The target is a thioredoxin domain-containing protein from Lactobacillaceae, possibly just one domain of it.

Target sequence: MYFQNNKVDKIQTKNEAVLFYNANCSHCQKIYPKIFWHNVLNFNNESKQIQTINVQNANNKHYLADFAIQATPTFMKTTNINQRLVSTNSQQIKQFIQTGGH

Starting nanobody, numbered sequentially along the chain: QVQLQESGGGLVQAGGSLRLSCATSTHTSSIDAMAWFRQAPGKEREFVAVLFRFFSFTDYANSVKNRFTISRDNAKNTVYLQMNSLKPEDTAVYYCAAVRPGSNVSPNNYKFNWGQGTQVTVSS

All structures here are predicted, and every verdict on binding is computed from them rather than measured.

What does Phe57→Tyr/Pro101→Arg do to the nanobody? It gives a better predicted binder, which becomes the parent sequence. In CDR2, residue 57 shifts from the target's Trp37 to Pro33 and Lys34, where a hydroxyl may suit the more polar surroundings. In CDR3, arginine keeps proline's contact with target Phe36, and binder Val99 gains Trp37. Neither mutation can be credited alone.

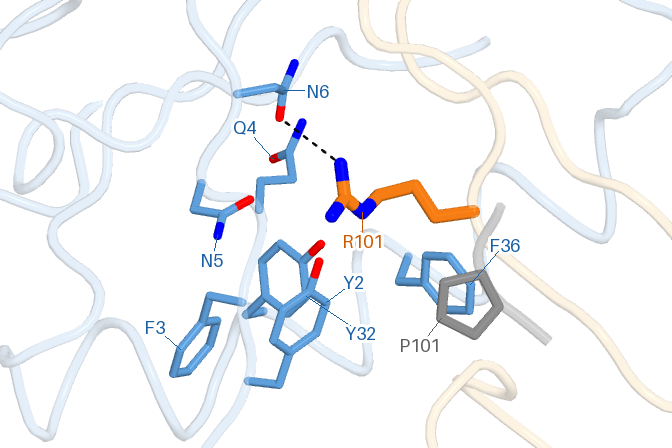
Pro101→Arg, with the old side chain gray, the new one orange and target residues, including Tyr2, Tyr32 and Phe36, blue. Throughout, dashed lines are the polar contacts of just the one model drawn; the text counts only contacts that most of the models share.

How does Val105→Thr/Tyr110→Phe, both in CDR3, compare? It ranks higher, and both mutations are carried forward. Residue 105 has no lasting target contact in either form. Phe110 gives up tyrosine's hydrogen bond to target Asn39 but still lies against Phe36, Asn39 and Val40, and now meets Phe43. This largely hydrophobic patch may favor a plain ring.

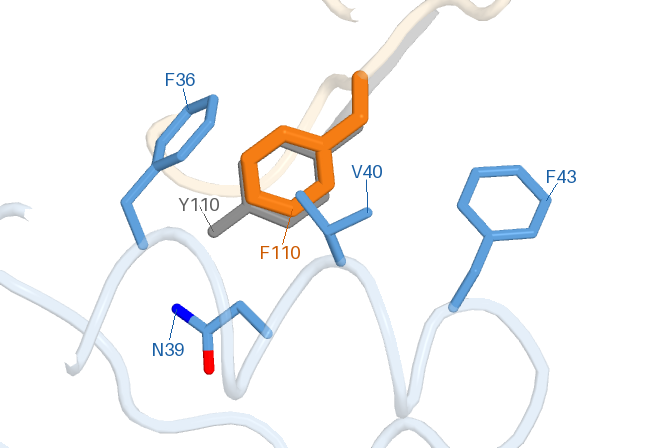
Tyr110→Phe beside target Phe36, Asn39, Val40 and Phe43.

What happens with Arg101→Tyr? The design is predicted to bind much more weakly. The ring keeps target Phe36 but trades Tyr2 for Gln4. In CDR2, Ala33's neighbor loop also shifts its contacts: binder Phe52 loses Trp37 and Phe55 loses Tyr32, while Ala33 of CDR1 gains Trp37. A stiff ring may seat the nanobody differently than flexible arginine does.

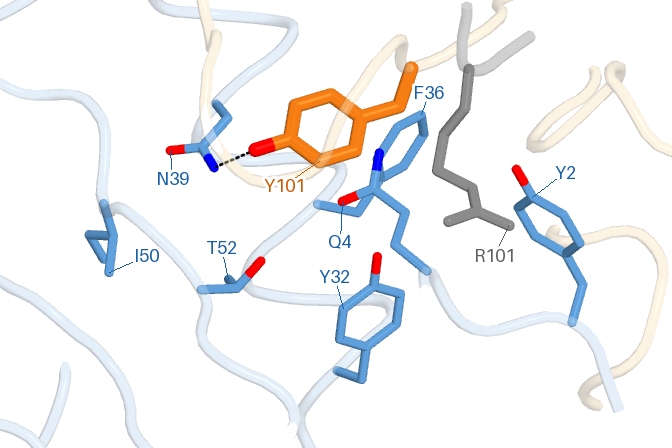
Arg101→Tyr with target Tyr2, Gln4, Tyr32 and Phe36.

And Arg101→Ile/Pro107→Gln, also in CDR3? The ranking is about level, so the parent sequence stays. Isoleucine touches target Phe36 without reaching Tyr2, and glutamine loses proline's faint contacts with Gln4 and Thr52. Binder Val99 and Phe110 lose Phe36 and Phe43, respectively. In this pairing, at least, a positive charge at 101 is dispensable.

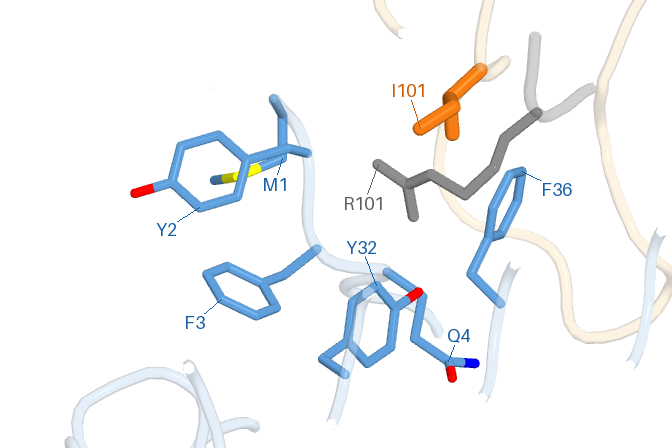
Arg101→Ile near target Tyr2, Tyr32 and Phe36.

Where does Tyr57→Phe/Arg101→Thr leave the design? It is less likely to bind, by the model. Phe57 retains target Lys34 but loses Pro33, while the short threonine retains Phe36 but loses Tyr2. Since isoleucine also lost Tyr2 with no overall penalty, that loss alone is an unconvincing explanation.

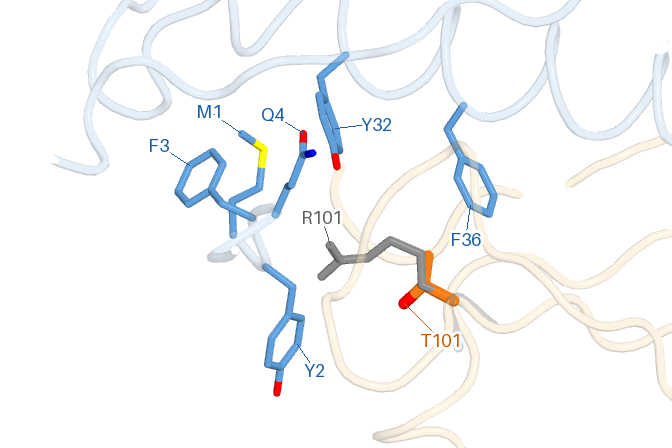
Arg101→Thr near target Tyr2, Tyr32 and Phe36.

What comes of Phe52→Trp in CDR2? It is a far poorer predicted binder, and the model cannot place it reliably. Phenylalanine sat against target Pro33, Phe36 and Trp37, along one face of a helix. The larger indole probably lacks room there.

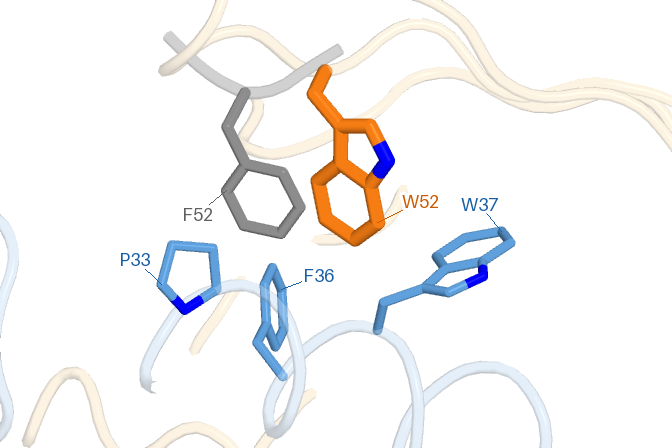
Phe52→Trp with target Pro33, Phe36 and Trp37.

How does Phe55→Tyr, in the same loop, fare? It ranks lower. Phenylalanine touched target Phe3, Tyr32 and Pro33, whereas tyrosine keeps Pro33 and exchanges the aromatic partners for Met1. The added hydroxyl may be awkward among those rings.

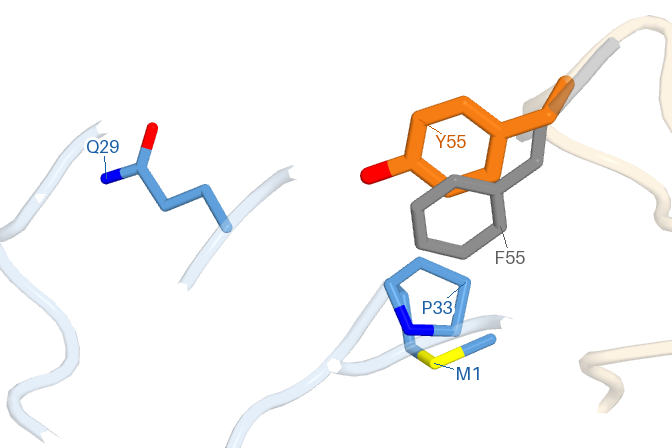
Phe55→Tyr with target Met1, Gln29 and Pro33, the old binder laid onto the new pose.

What is the effect of Ser106→Asn in CDR3? The design is predicted to bind more tightly and becomes the parent sequence. Serine only grazed target Asn6 and asparagine has no steady partner, so direct contacts do not explain this. The loop may settle differently: binder Arg101 gains Gln4, Asn104 gains a backbone hydrogen bond with Asn6, and Asn108 meets Asn39, although Val99 loses Phe36.

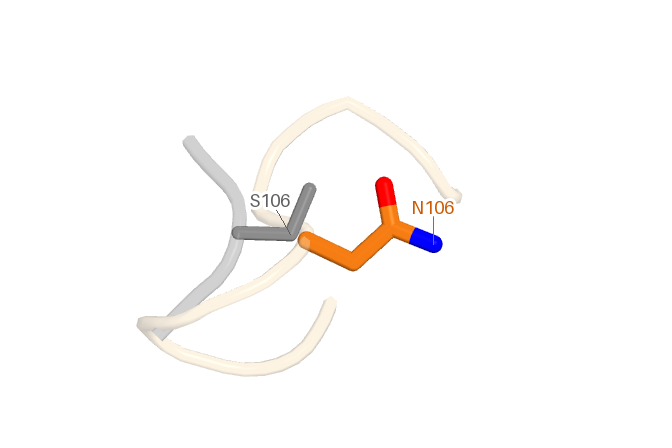
Ser106→Asn, with no target residue close enough to be drawn.

What about Arg100→Ile/Pro107→Met in that loop? It ranks far lower. Residue 100 loses its slight touch on target Phe36, while methionine reaches Ile35, Phe36 and Thr52, and binder Asn108 hydrogen-bonds to Gln49. However, binder Arg101 loses Gln4 and Asn104 loses Asn6 altogether. The new hydrophobic contacts may come at the cost of the loop's hold on the target's N-terminal stretch.

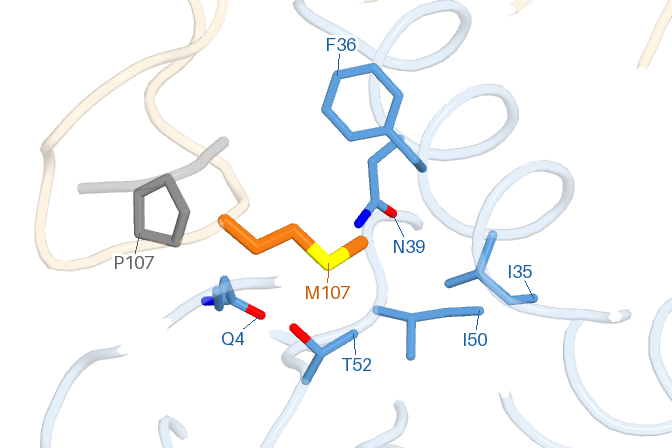
Arg100→Ile/Pro107→Met is shown at Pro107→Met, with target Gln4, Ile35, Phe36 and Thr52.

How does the model judge Phe110→His? It finds binding much less likely. Histidine still meets target Phe36, Asn39 and Val40 but misses Phe43, and binder Arg101 and Asn104 lose contacts with Gln4 and Asn6. A smaller, more polar ring seems a poor match for this patch.

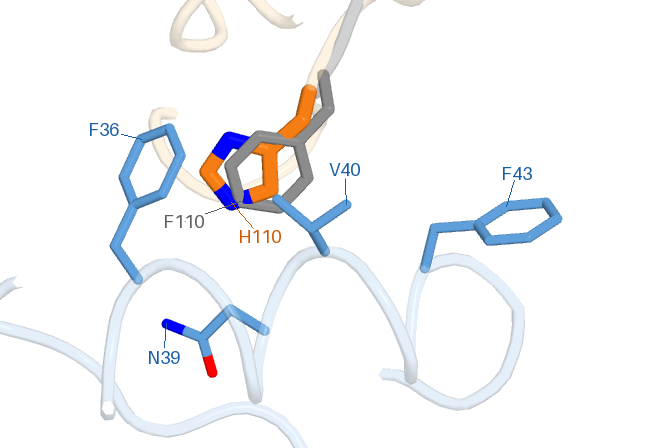
Phe110→His beside target Phe36, Asn39, Val40 and Phe43.

What follows from Arg100→Lys/Phe112→Tyr, both in CDR3? The result is a poorer predicted binder. Lysine keeps the charge but loses arginine's marginal contact with target Phe36. Tyr112 stays against Val40 and adds a hydrogen bond to its backbone. That bond does not ensure a gain, and the contacts leave unclear which mutation is costly.

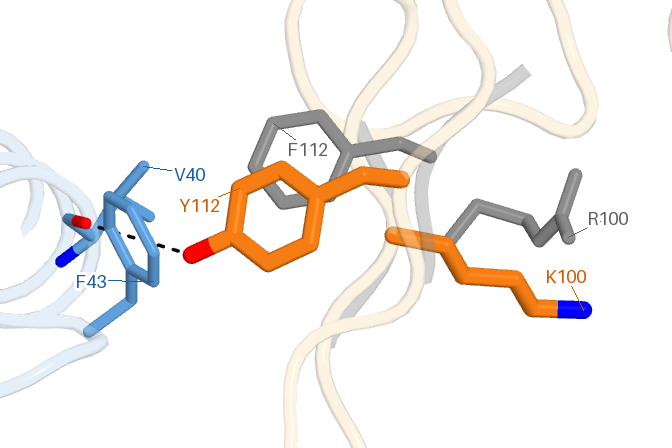
Phe112→Tyr and Arg100→Lys, with target Val40 and Phe43.

How does Ala35→Leu/Val99→Pro, in CDR1 and CDR3, turn out? It ranks far lower, with no dependable binding arrangement. Both original side chains touched target Trp37, and valine also touched Val40. Leucine could crowd the tryptophan, or proline could distort the base of CDR3.

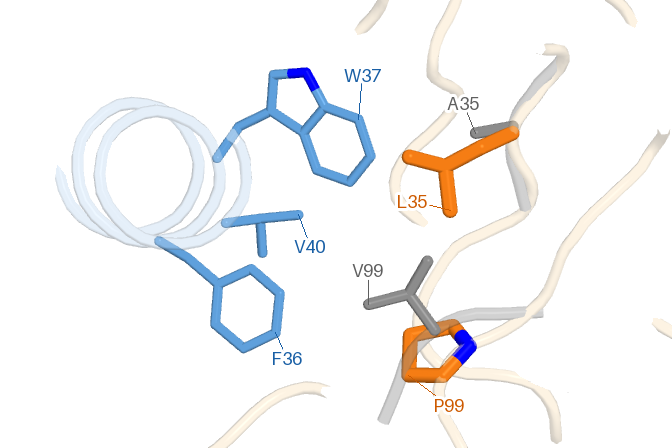
Val99→Pro and Ala35→Leu with target Phe36, Trp37 and Val40, the variant laid onto the earlier design's pose.

What does Phe110→Leu bring? Predicted binding is much weaker, and the complex becomes uncertain. Phenylalanine spanned target Phe36, Asn39, Val40 and Phe43, and leucine is hydrophobic but has no broad, flat face. Together with the histidine result, this suggests that the site needs both a ring and a nonpolar surface.

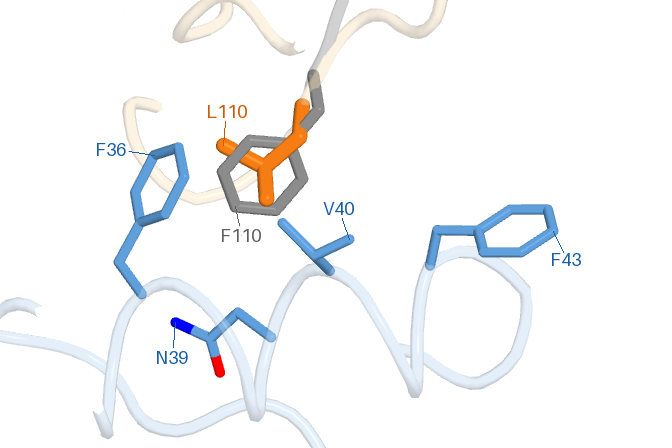
Phe110→Leu beside target Phe36, Asn39, Val40 and Phe43.

And Asn104→Tyr, further back along CDR3? By the model, it is far less likely to bind, and no convincing placement emerges. Asparagine hydrogen-bonded to target Asn5 and lay against Asn6, with a backbone hydrogen bond there too. A bulky ring probably cannot reproduce this compact polar fit.

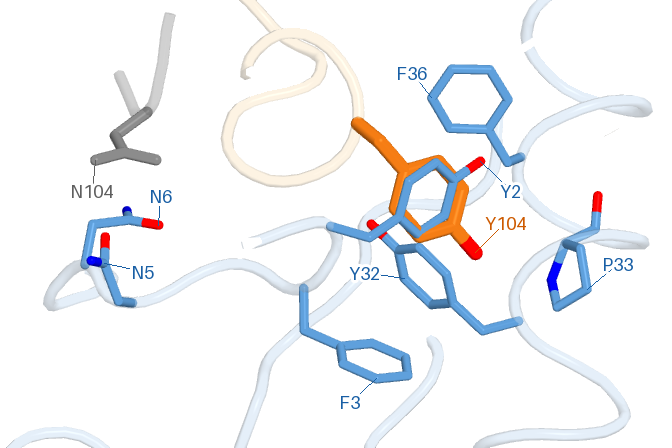
Asn104→Tyr near target Asn5 and Asn6, the variant laid onto the earlier design's pose.

Where does Phe55→Met/Tyr57→Glu stand? It is a much poorer predicted binder, whose position on the target is unresolved. Phe55 touched target Phe3 and Pro33, and Tyr57 covered Pro33 and Lys34. Glutamate might in principle pair with that lysine, but removing both rings plausibly costs CDR2 too much contact around the proline.

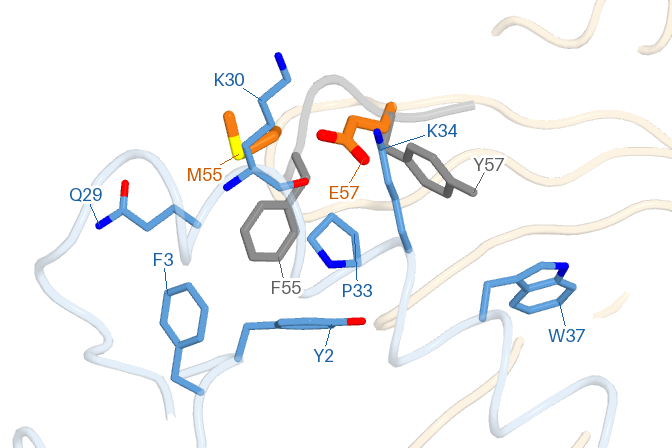
Phe55→Met and Tyr57→Glu with target Phe3, Pro33 and Lys34, the variant laid onto the earlier design's pose.

What if the mutations are Arg101→Trp/Asn104→Tyr? The design ranks lower, though less severely than with Tyr104 alone. In this parent sequence, arginine hydrogen-bonds to target Tyr32 and the Phe3 backbone and touches Gln4 and Phe36; tryptophan keeps only Phe36. Tyr104 leaves Asn5 and Asn6 for Met1 and Tyr2, hydrogen-bonding to the Met1 backbone. These new contacts apparently fail to replace the polar network.

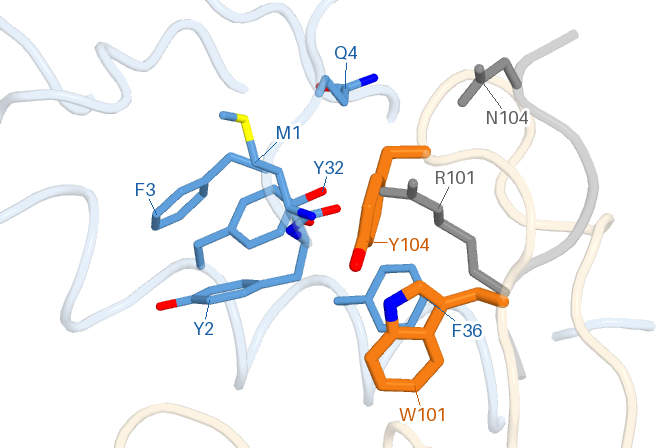
Asn104→Tyr and Arg101→Trp with target Met1, Tyr2, Tyr32 and Phe36, the old binder laid onto the new pose.

What does Phe52→Val do in CDR2? It makes the design more likely to bind, by the model, and is kept. Valine retains the contacts with target Pro33, Phe36 and Trp37, while binder Ala33 gains Trp37 and Phe54 gains Tyr32 and Pro33. Given the poor result with tryptophan, a smaller side chain here probably lets its neighbors approach the helix.

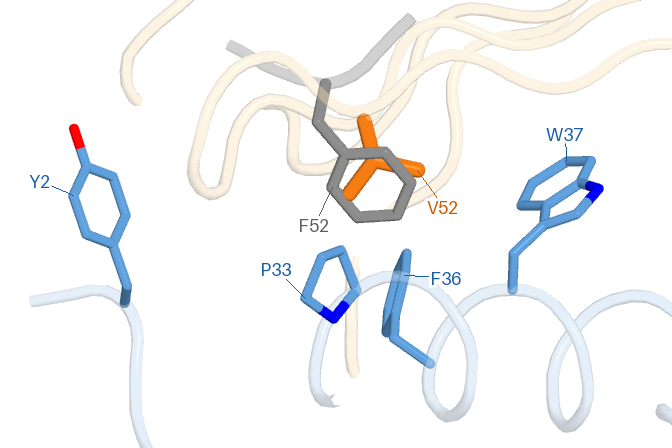
Phe52→Val with target Tyr2, Pro33, Phe36 and Trp37.

The best design overall carries Phe52→Val/Phe57→Tyr/Pro101→Arg/Val105→Thr/Ser106→Asn/Tyr110→Phe. It ranks far higher than the starting nanobody, and its interface is predicted with confidence.

Final sequence: QVQLQESGGGLVQAGGSLRLSCATSTHTSSIDAMAWFRQAPGKEREFVAVLVRFFSYTDYANSVKNRFTISRDNAKNTVYLQMNSLKPEDTAVYYCAAVRRGSNTNPNNFKFNWGQGTQVTVSS

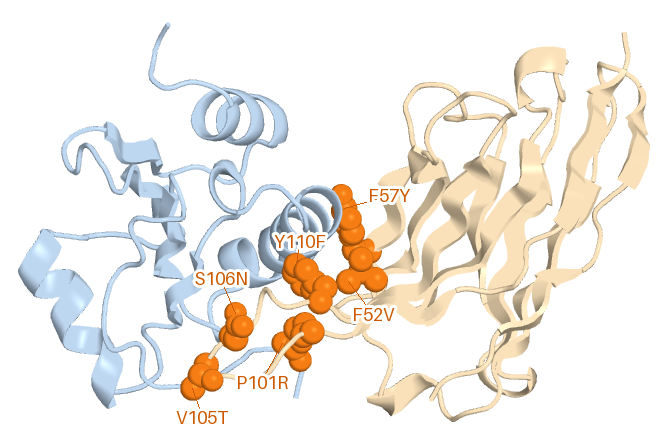
The whole final complex, with the target pale blue, the binder pale orange and side chains that differ from the start as orange spheres.

The predictions favor a binder that covers the target's helical face of Pro33, Phe36, Trp37, Val40 and Leu41 with well-fitted hydrophobic side chains. Around Trp37, that means compact Ala33, Ala35, Val50, Val52 and Val99 from the binder, supported by framework Phe37 and Phe47. Rings suit the flanks: binder Phe54, Phe55 and Tyr57 near target Pro33, and Phe110 and Phe112 near Val40. The target's N-terminal stretch appears to suit polar partners, with binder Arg101 hydrogen-bonding to the backbone of Met1 and Tyr2, and Asn104 meeting Asn6. Asparagine at 106 seems to help indirectly.

The model disfavors tryptophan at binder position 52, tyrosine at 55, 101 or 104, and histidine or leucine at 110. It also argues against replacing both rings at 55 and 57, or combining Leu35 with Pro99. An extra contact or hydrogen bond is worth little in these predictions if the rest of the interface loses its fit.